Target, an ArpU family phage transcriptional regulator from Paenibacillus (possibly one domain of it): MLATINRAETRKRVESVLAVAKLYRKAGAVRREMRTTLAYIPRYHGATHKVGKPVEETAVHNVEREQYMKTVHDNVTKAIAHLGEAERGVIERCYLSPQNSTPDYLLCHEMNVSERTFRRIKARGVMELAFLLGLEVYAE

Starting binder, a 113-residue nanobody (VHH): QVQLQESGGGLVQAGGSLRLSCAASGNISRFLRMGWYRQAPGKEREFVAAIFVVFGPDYADSVKGRFTISRDNAKNTVYLQMNSLKPEDTAVYYCASSLKDYWGQGTQVTVSS

Predicted starting complex, target first:
């Protein structure tokens, strides 16, 4: 029996990966702004101070989190470079813009395409990313 | 450029076990996903298992409960532990990077009845 793709679950996976990549881009922008404004590195400070954790252990955990996000971002960026121009443009604007809120109708206008064509390009871009990144989910 | 090299294939009786290895020339922690695929003669290459940095592993239904994927970032190696092998598991097994832009040469697994 041939496995079929669960398109809804596959899209959710792609969108979660894109969300991590977006967050990494936003964090990078904030870090650059802080370096030009402030001459110190802010310490982590939660709602309650954790007793017994060494500074070195905390720094290792922060590096590990940034490495995960960087890995996701770099793989996504490489995959996006393999998309056709239309698909890449829609994916970048819909999912990766640090300033989101461009309504779809404005994007359709800027691209000179119908809303139906825009949705098709978006869906195709998402599914192409799924195959490139190996994120497809198969129906049971 | 990353090179992937599979090893650990061979001939085994049905019900037996094999452990495949995929050694990478580069740092595998840079890959969002590493995957195992297999191709039997006259068939299309099919997905077997995948390991991710951010998700739990994926398995094809035909291997769930019998195969386990794991990795050792320090050794730059991904493993596929194959238990309870069946003749239908006979194939060339390949490992691949997340973009499927790097593939190993494959290792033959043959399961005799």

The site was mostly helical, taking in target residues Arg13 to Val17, Tyr68 to His82 and Phe131 to Leu133, followed by the loop from Gly134 to Glu136. The starting nanobody met Thr71, Asn75, Leu133 and Gly134 with CDR1; Arg13, Val17, Tyr68 and Leu135 with CDR2; and Asn75, Lys78, Ala79 and Leu132 with CDR3. Numbering is sequential along each chain, and all substitutions are in the nanobody. Every structure and binding outcome here was computed, not measured.

The first variant, S98F/L99W, ranked far worse than the start. In CDR3, Ser98 had hydrogen-bonded to target Asn75, while Leu99 lay against Lys78, Ala79 and Leu132. The variant could not be placed reliably, but two bulky rings may have crowded this patch, and phenylalanine has no hydroxyl to offer Asn75.

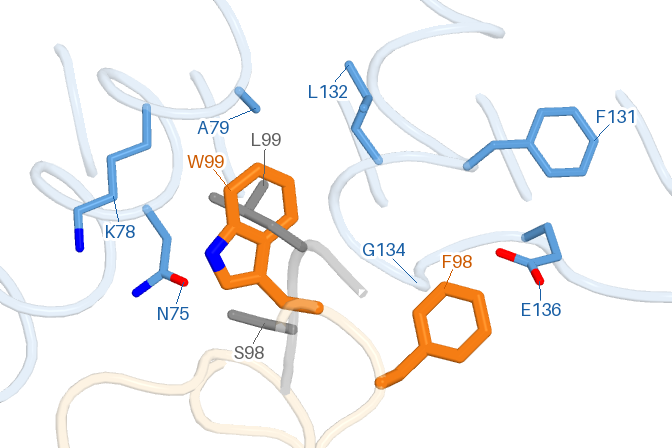
S98F/L99W near target Asn75, Lys78, Ala79 and Leu132, with old side chains gray, new ones orange and target residues blue. Here and below, any dashes link polar atoms that lie close in one sampled model; the text goes by what most predictions agree on, which may be fewer bonds.

L32R/S98R was predicted to bind far worse than the start. Leu32, in CDR1, had rested against target Asn75 and Leu133, and Ser98 also engaged Asn75. No dependable complex emerged, perhaps because two long, charged side chains were hard to fit into a partly hydrophobic spot.

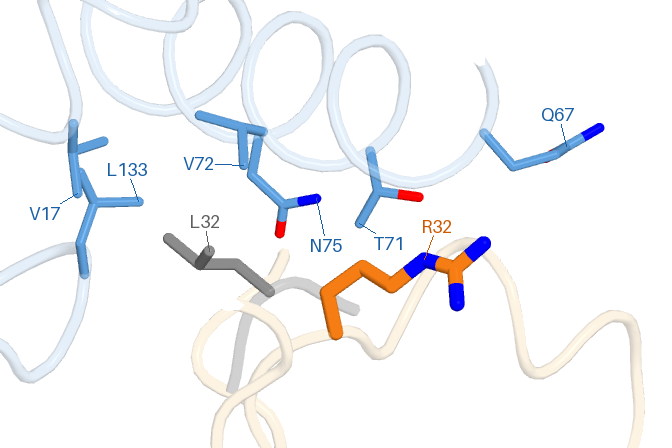
L32R, laid onto the earlier design's pose, with target Val17, Val72, Asn75 and Leu133.

With R33Q/S98G, predicted binding was greatly reduced, and the binding mode was uncertain. Arg33 had lain along target Gly134 and hydrogen-bonded to its backbone, which the shorter glutamine may not have reached. Glycine removed the hydroxyl that bonded to Asn75, so small size alone may not suffice at position 98.

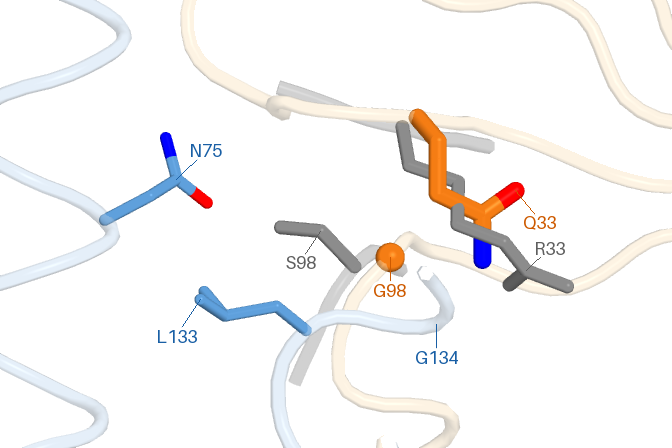
R33Q/S98G beside target Asn75, Leu133 and Gly134.

R30S/K100R ranked better and replaced the start as the running best. Ser30 kept the hydrogen bond that Arg30 had made to target Asn75, since it came from the binder's backbone. Lys100 had only grazed Phe131 and Glu136, whereas Arg100 hydrogen-bonded to the Phe131 backbone. Guanidinium groups suit the exposed carbonyls at a helix end, making this the likelier source of the gain, though neither substitution was tested alone.

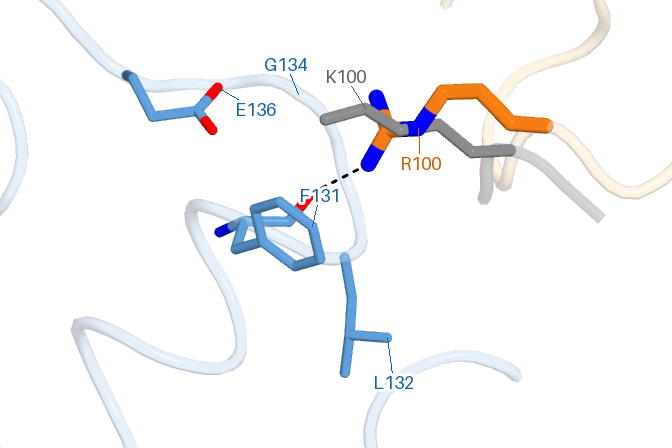
K100R with target Phe131, Leu132, Gly134 and Glu136.

S29Y/R33L was expected to reduce affinity sharply relative to the new running best. Ser29 had bonded to target Thr71 through its backbone, which tyrosine could in principle also do. Leucine, however, cannot replace Arg33's side-chain hydrogen bond to Gly134. That loss was a plausible cause, although the model was too uncertain to confirm it.

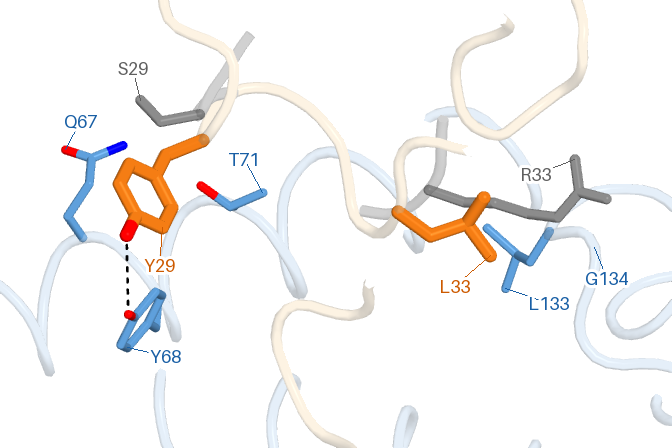
S29Y/R33L near target Tyr68, Thr71 and Gly134.

V53W/R100I ranked far below the running best and yielded no trustworthy structure. Val53, in CDR2, had sat against target Tyr68, where tryptophan may have been too large. Isoleucine also gave up Arg100's hydrogen bond to Phe131.

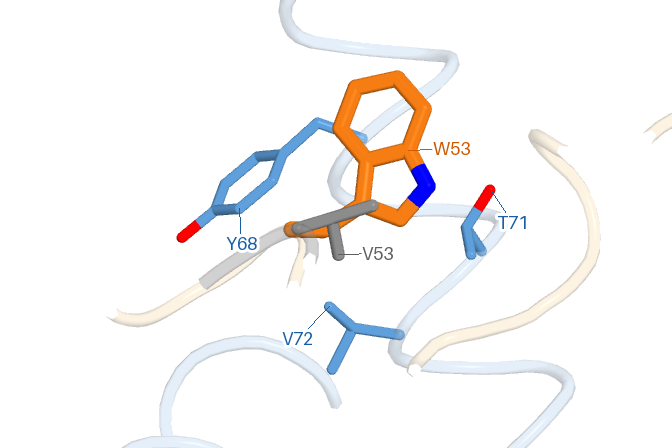
V53W beside target Tyr68, Thr71 and Val72.

L32F/V53L was predicted to strengthen binding and was carried forward. Phe32 still touched target Asn75 and Leu133, but also reached Val17, Val72 and Leu135, apparently filling a hydrophobic hollow. Leu53 kept Tyr68 and added Thr71, and Arg100 gained a hydrogen bond to the Leu132 backbone. Backbone hydrogen bonds from binder residues 29, 30 and 32 disappeared, as did Leu99's contact with Leu132, suggesting that the extra packing outweighed them.

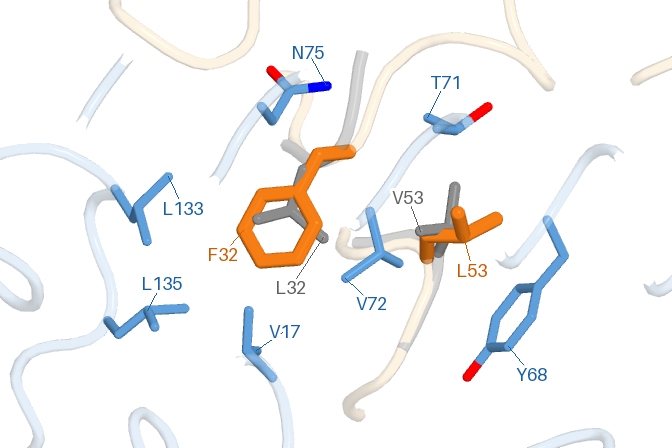
L32F/V53L among target Val17, Tyr68, Thr71, Val72, Asn75, Leu133 and Leu135.

For F32L/G56Q, predicted binding fell far below the running best. The restored Leu32 lay against target Asn75 alone, losing the ring's hydrophobic partners, while Gln56 only brushed Arg13, as Gly56 had. Ser29 regained its bond to Thr71 and Leu99 picked up Ala79 and Leu132, but the vacated hollow probably mattered more.

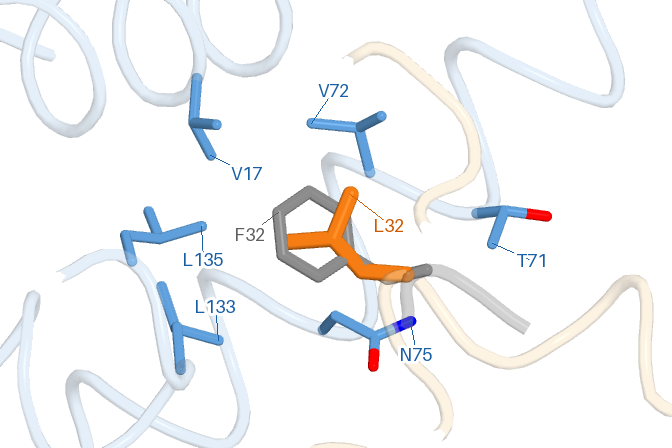
F32L with target Val17, Val72, Asn75, Leu133 and Leu135.

F55V/D58L was predicted to weaken binding greatly. In CDR2, Phe55 had covered target Arg13, Ser16, Val17 and Leu135, and Asp58 had formed a salt bridge with Arg13. The variant had no reliable placement, but valine offers much less surface and leucine no charge, so both holds on this helix were probably loosened.

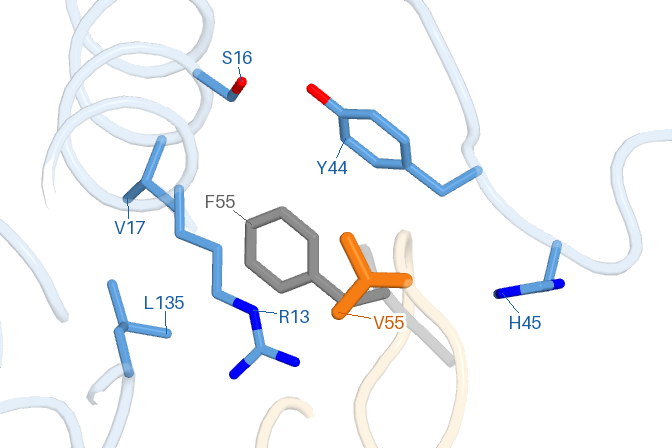
F55V, laid onto the earlier design's pose, with target Arg13, Ser16, Val17 and Leu135.

F32T/D58N also ranked far worse, with no convincing complex. Threonine is small and partly polar, a poor match for the hollow Phe32 had occupied. Asparagine keeps aspartate's shape but lacks the charge needed for a salt bridge with target Arg13. Either could have accounted for the drop.

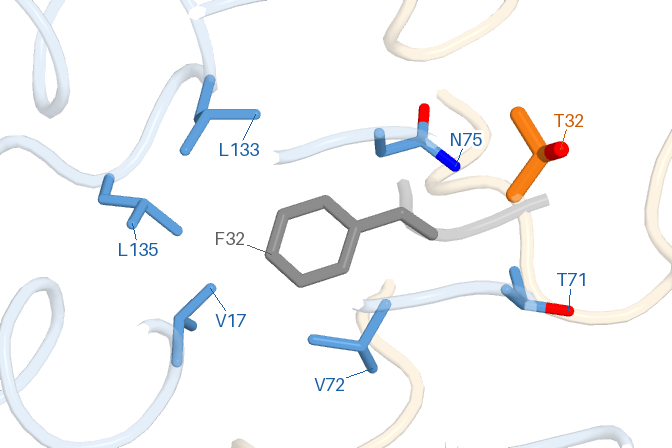
F32T, laid onto the earlier design's pose, with target Val17, Val72, Leu133 and Leu135.

F52H/G56D was expected to enhance affinity and became the running best. Phe52 had leaned on target Gly134 and Leu135, whereas His52 only skimmed them and Arg13. Asp56 stayed in marginal contact with Arg13, and Leu99 traded Leu133 for Ala79. These contacts did not explain the gain. A negative charge near Arg13 may have helped, though no new salt bridge appeared.

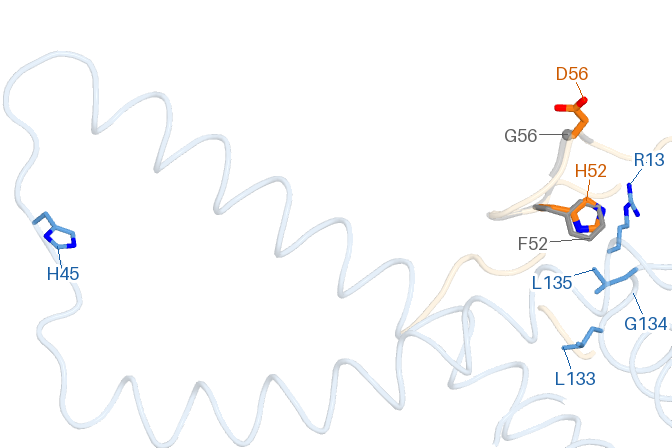
F52H/G56D near target Arg13, Gly134 and Leu135.

S30K/S98M was predicted to bind far worse than that design. Ser30 had hardly met target Thr71, and Lys30 made a backbone hydrogen bond to Asn75. Met98 nestled against Asn75 and Leu133 but lost the serine's hydrogen bond, while Leu99 gained packing and a backbone hydrogen bond with Leu132. Added contacts thus gave no predicted benefit. Every variant replacing Ser98 had fared badly, hinting that its small hydroxyl side chain mattered, though each carried another substitution.

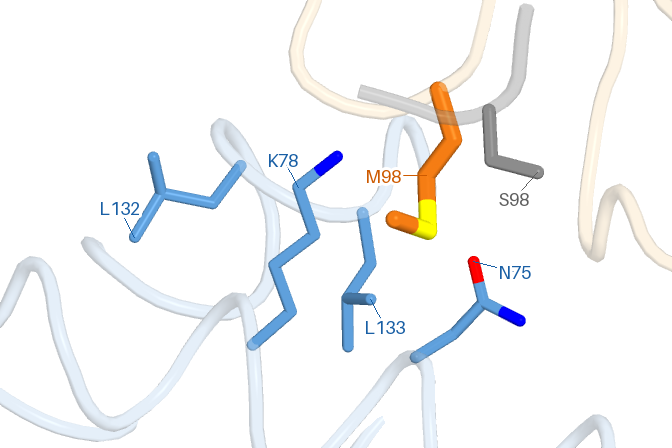
S98M beside target Asn75, Lys78, Leu132 and Leu133.

Predicted binding was much reduced for F55E/L99V, whose position on the target was unresolved. Glutamate might have paired with target Arg13, but it would suit Val17 and Leu135 poorly compared with Phe55. Valine also shortened the side chain that had reached Lys78 and Ala79.

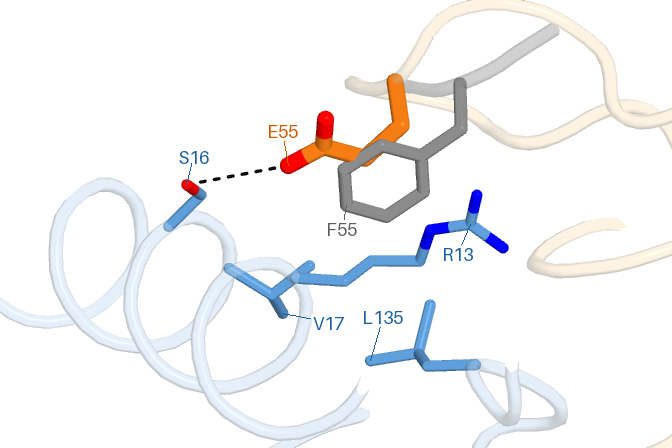
F55E with target Arg13, Ser16, Val17 and Leu135.

S30R/L53V, which restored two starting residues, ranked far worse than the running best. Arg30 made more contact than serine, lying against target Gln67 and bonding to Thr71 through its backbone, and Leu99 regained Leu133. Val53 kept Tyr68 but lost Thr71. This fitted a preference for leucine's longer reach, although a cost from Arg30 could not be excluded.

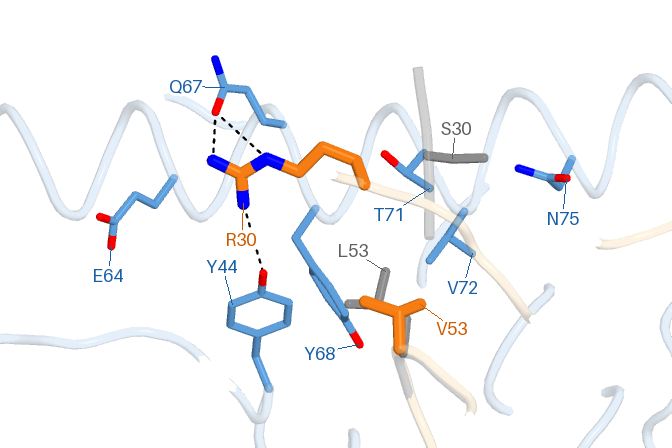
S30R/L53V near target Gln67, Tyr68 and Thr71.

V54I/F55L was predicted to weaken binding substantially. Ile54 added target Val17 to the Tyr68 contact that Val54 had made, His52 hydrogen-bonded to Arg13, and Leu99 reached Leu133. Leu55, however, retained only Arg13, letting go of Ser16, Val17 and Leu135. Hydrophobicity alone seemed insufficient here without the breadth of the ring.

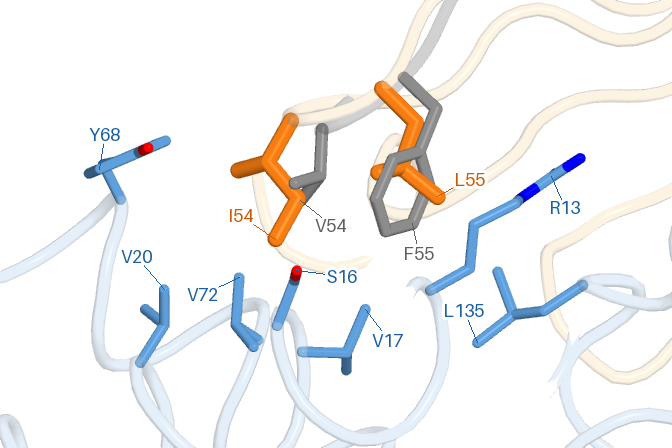
V54I/F55L with target Arg13, Ser16, Val17, Tyr68 and Leu135.

S29R/F55Q ranked far lower too, and could not be modelled in a dependable position. Ser29 no longer had a stable partner on the target, so there was little to lose there directly. Replacing Phe55 with a flexible, polar glutamine was the likelier cause, consistent with the valine, glutamate and leucine variants.

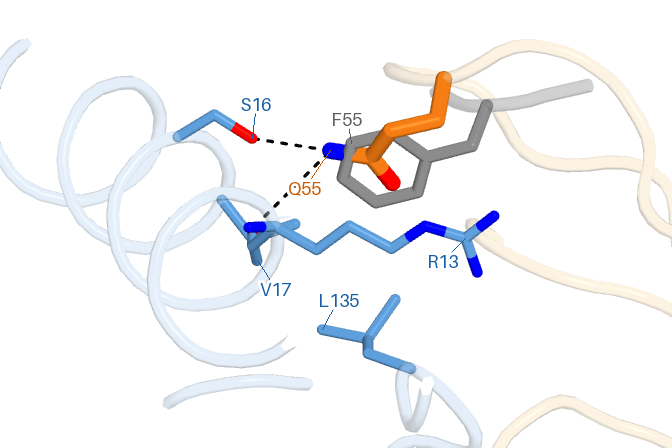
F55Q beside target Arg13, Ser16, Val17 and Leu135.

F32Y/V54I was expected to reduce affinity greatly. Tyr32 kept target Asn75 and Leu133 and hydrogen-bonded to the Leu133 backbone, but lost Val17, Val72 and Leu135. Its hydroxyl may have drawn the ring out of the hollow. Ile54 again reached Val17, and Leu99 reached Leu133. Since both variants with Ile54 ranked far worse, it may have shared the blame.

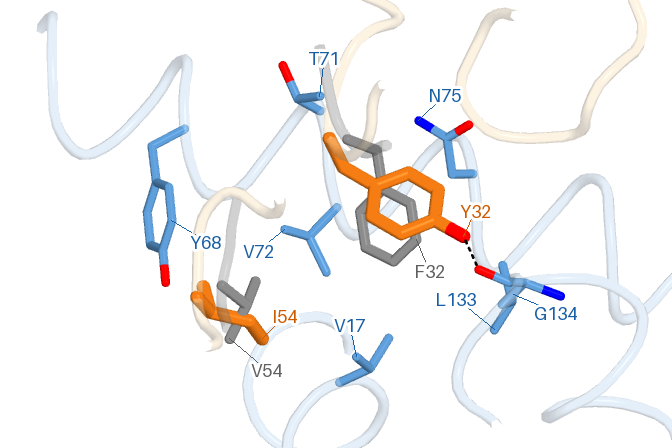
F32Y/V54I among target Val17, Tyr68, Val72, Asn75 and Leu133.

S30D/D101I was predicted to bind far worse than the running best. Position 30 stayed peripheral, with a glancing contact to target Asn75 in place of Thr71. Asp101, in CDR3, had formed a salt bridge with Lys78, whereas Ile101 found no lasting partner. Arg100 gained a salt bridge with Glu136, which apparently did not compensate.

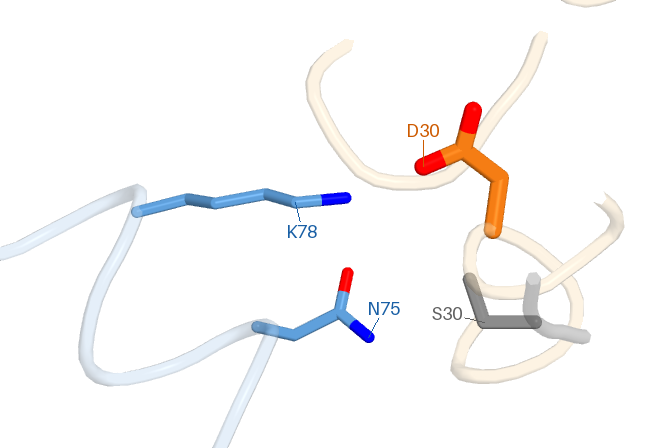
S30D near target Asn75 and Lys78, with the old binder laid onto the new pose.

The best design overall combined R30S/K100R, L32F/V53L and F52H/G56D. It ranked far better than the start and had a confidently predicted interface.

Final sequence: QVQLQESGGGLVQAGGSLRLSCAASGNISSFFRMGWYRQAPGKEREFVAAIHLVFDPDYADSVKGRFTISRDNAKNTVYLQMNSLKPEDTAVYYCASSLRDYWGQGTQVTVSS

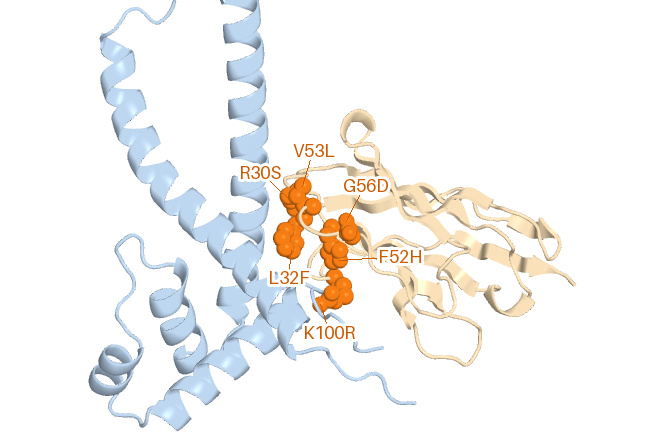
The whole final complex, with the target pale blue, the binder pale orange and side chains that differ from the start as orange spheres.

For this target, the predictions favored a hydrophobic core built on two binder phenylalanines: Phe32 in the hollow lined by target Val17, Val72, Leu133 and Leu135, and Phe55 across Arg13, Ser16, Val17 and Leu135. Aliphatic side chains completed it, with binder Leu53 and Val54 against Tyr68, and Leu99 against Lys78 and Ala79.

Around that core, they favored binder Ser98 bonded to target Asn75, arginines at 33 and 100 bonded to the target backbone between Phe131 and Gly134, and aspartates at 58 and 101 paired with Arg13 and Lys78. Ser30, His52 and Asp56 came with gains but had no clear role in the contacts.

The predictions argued against smaller or more polar residues at 32 and 55, replacing Ser98 or either arginine, neutralizing either salt bridge, and tryptophan at 53 or 99. Because substitutions always came in pairs, each single-position preference remains an inference.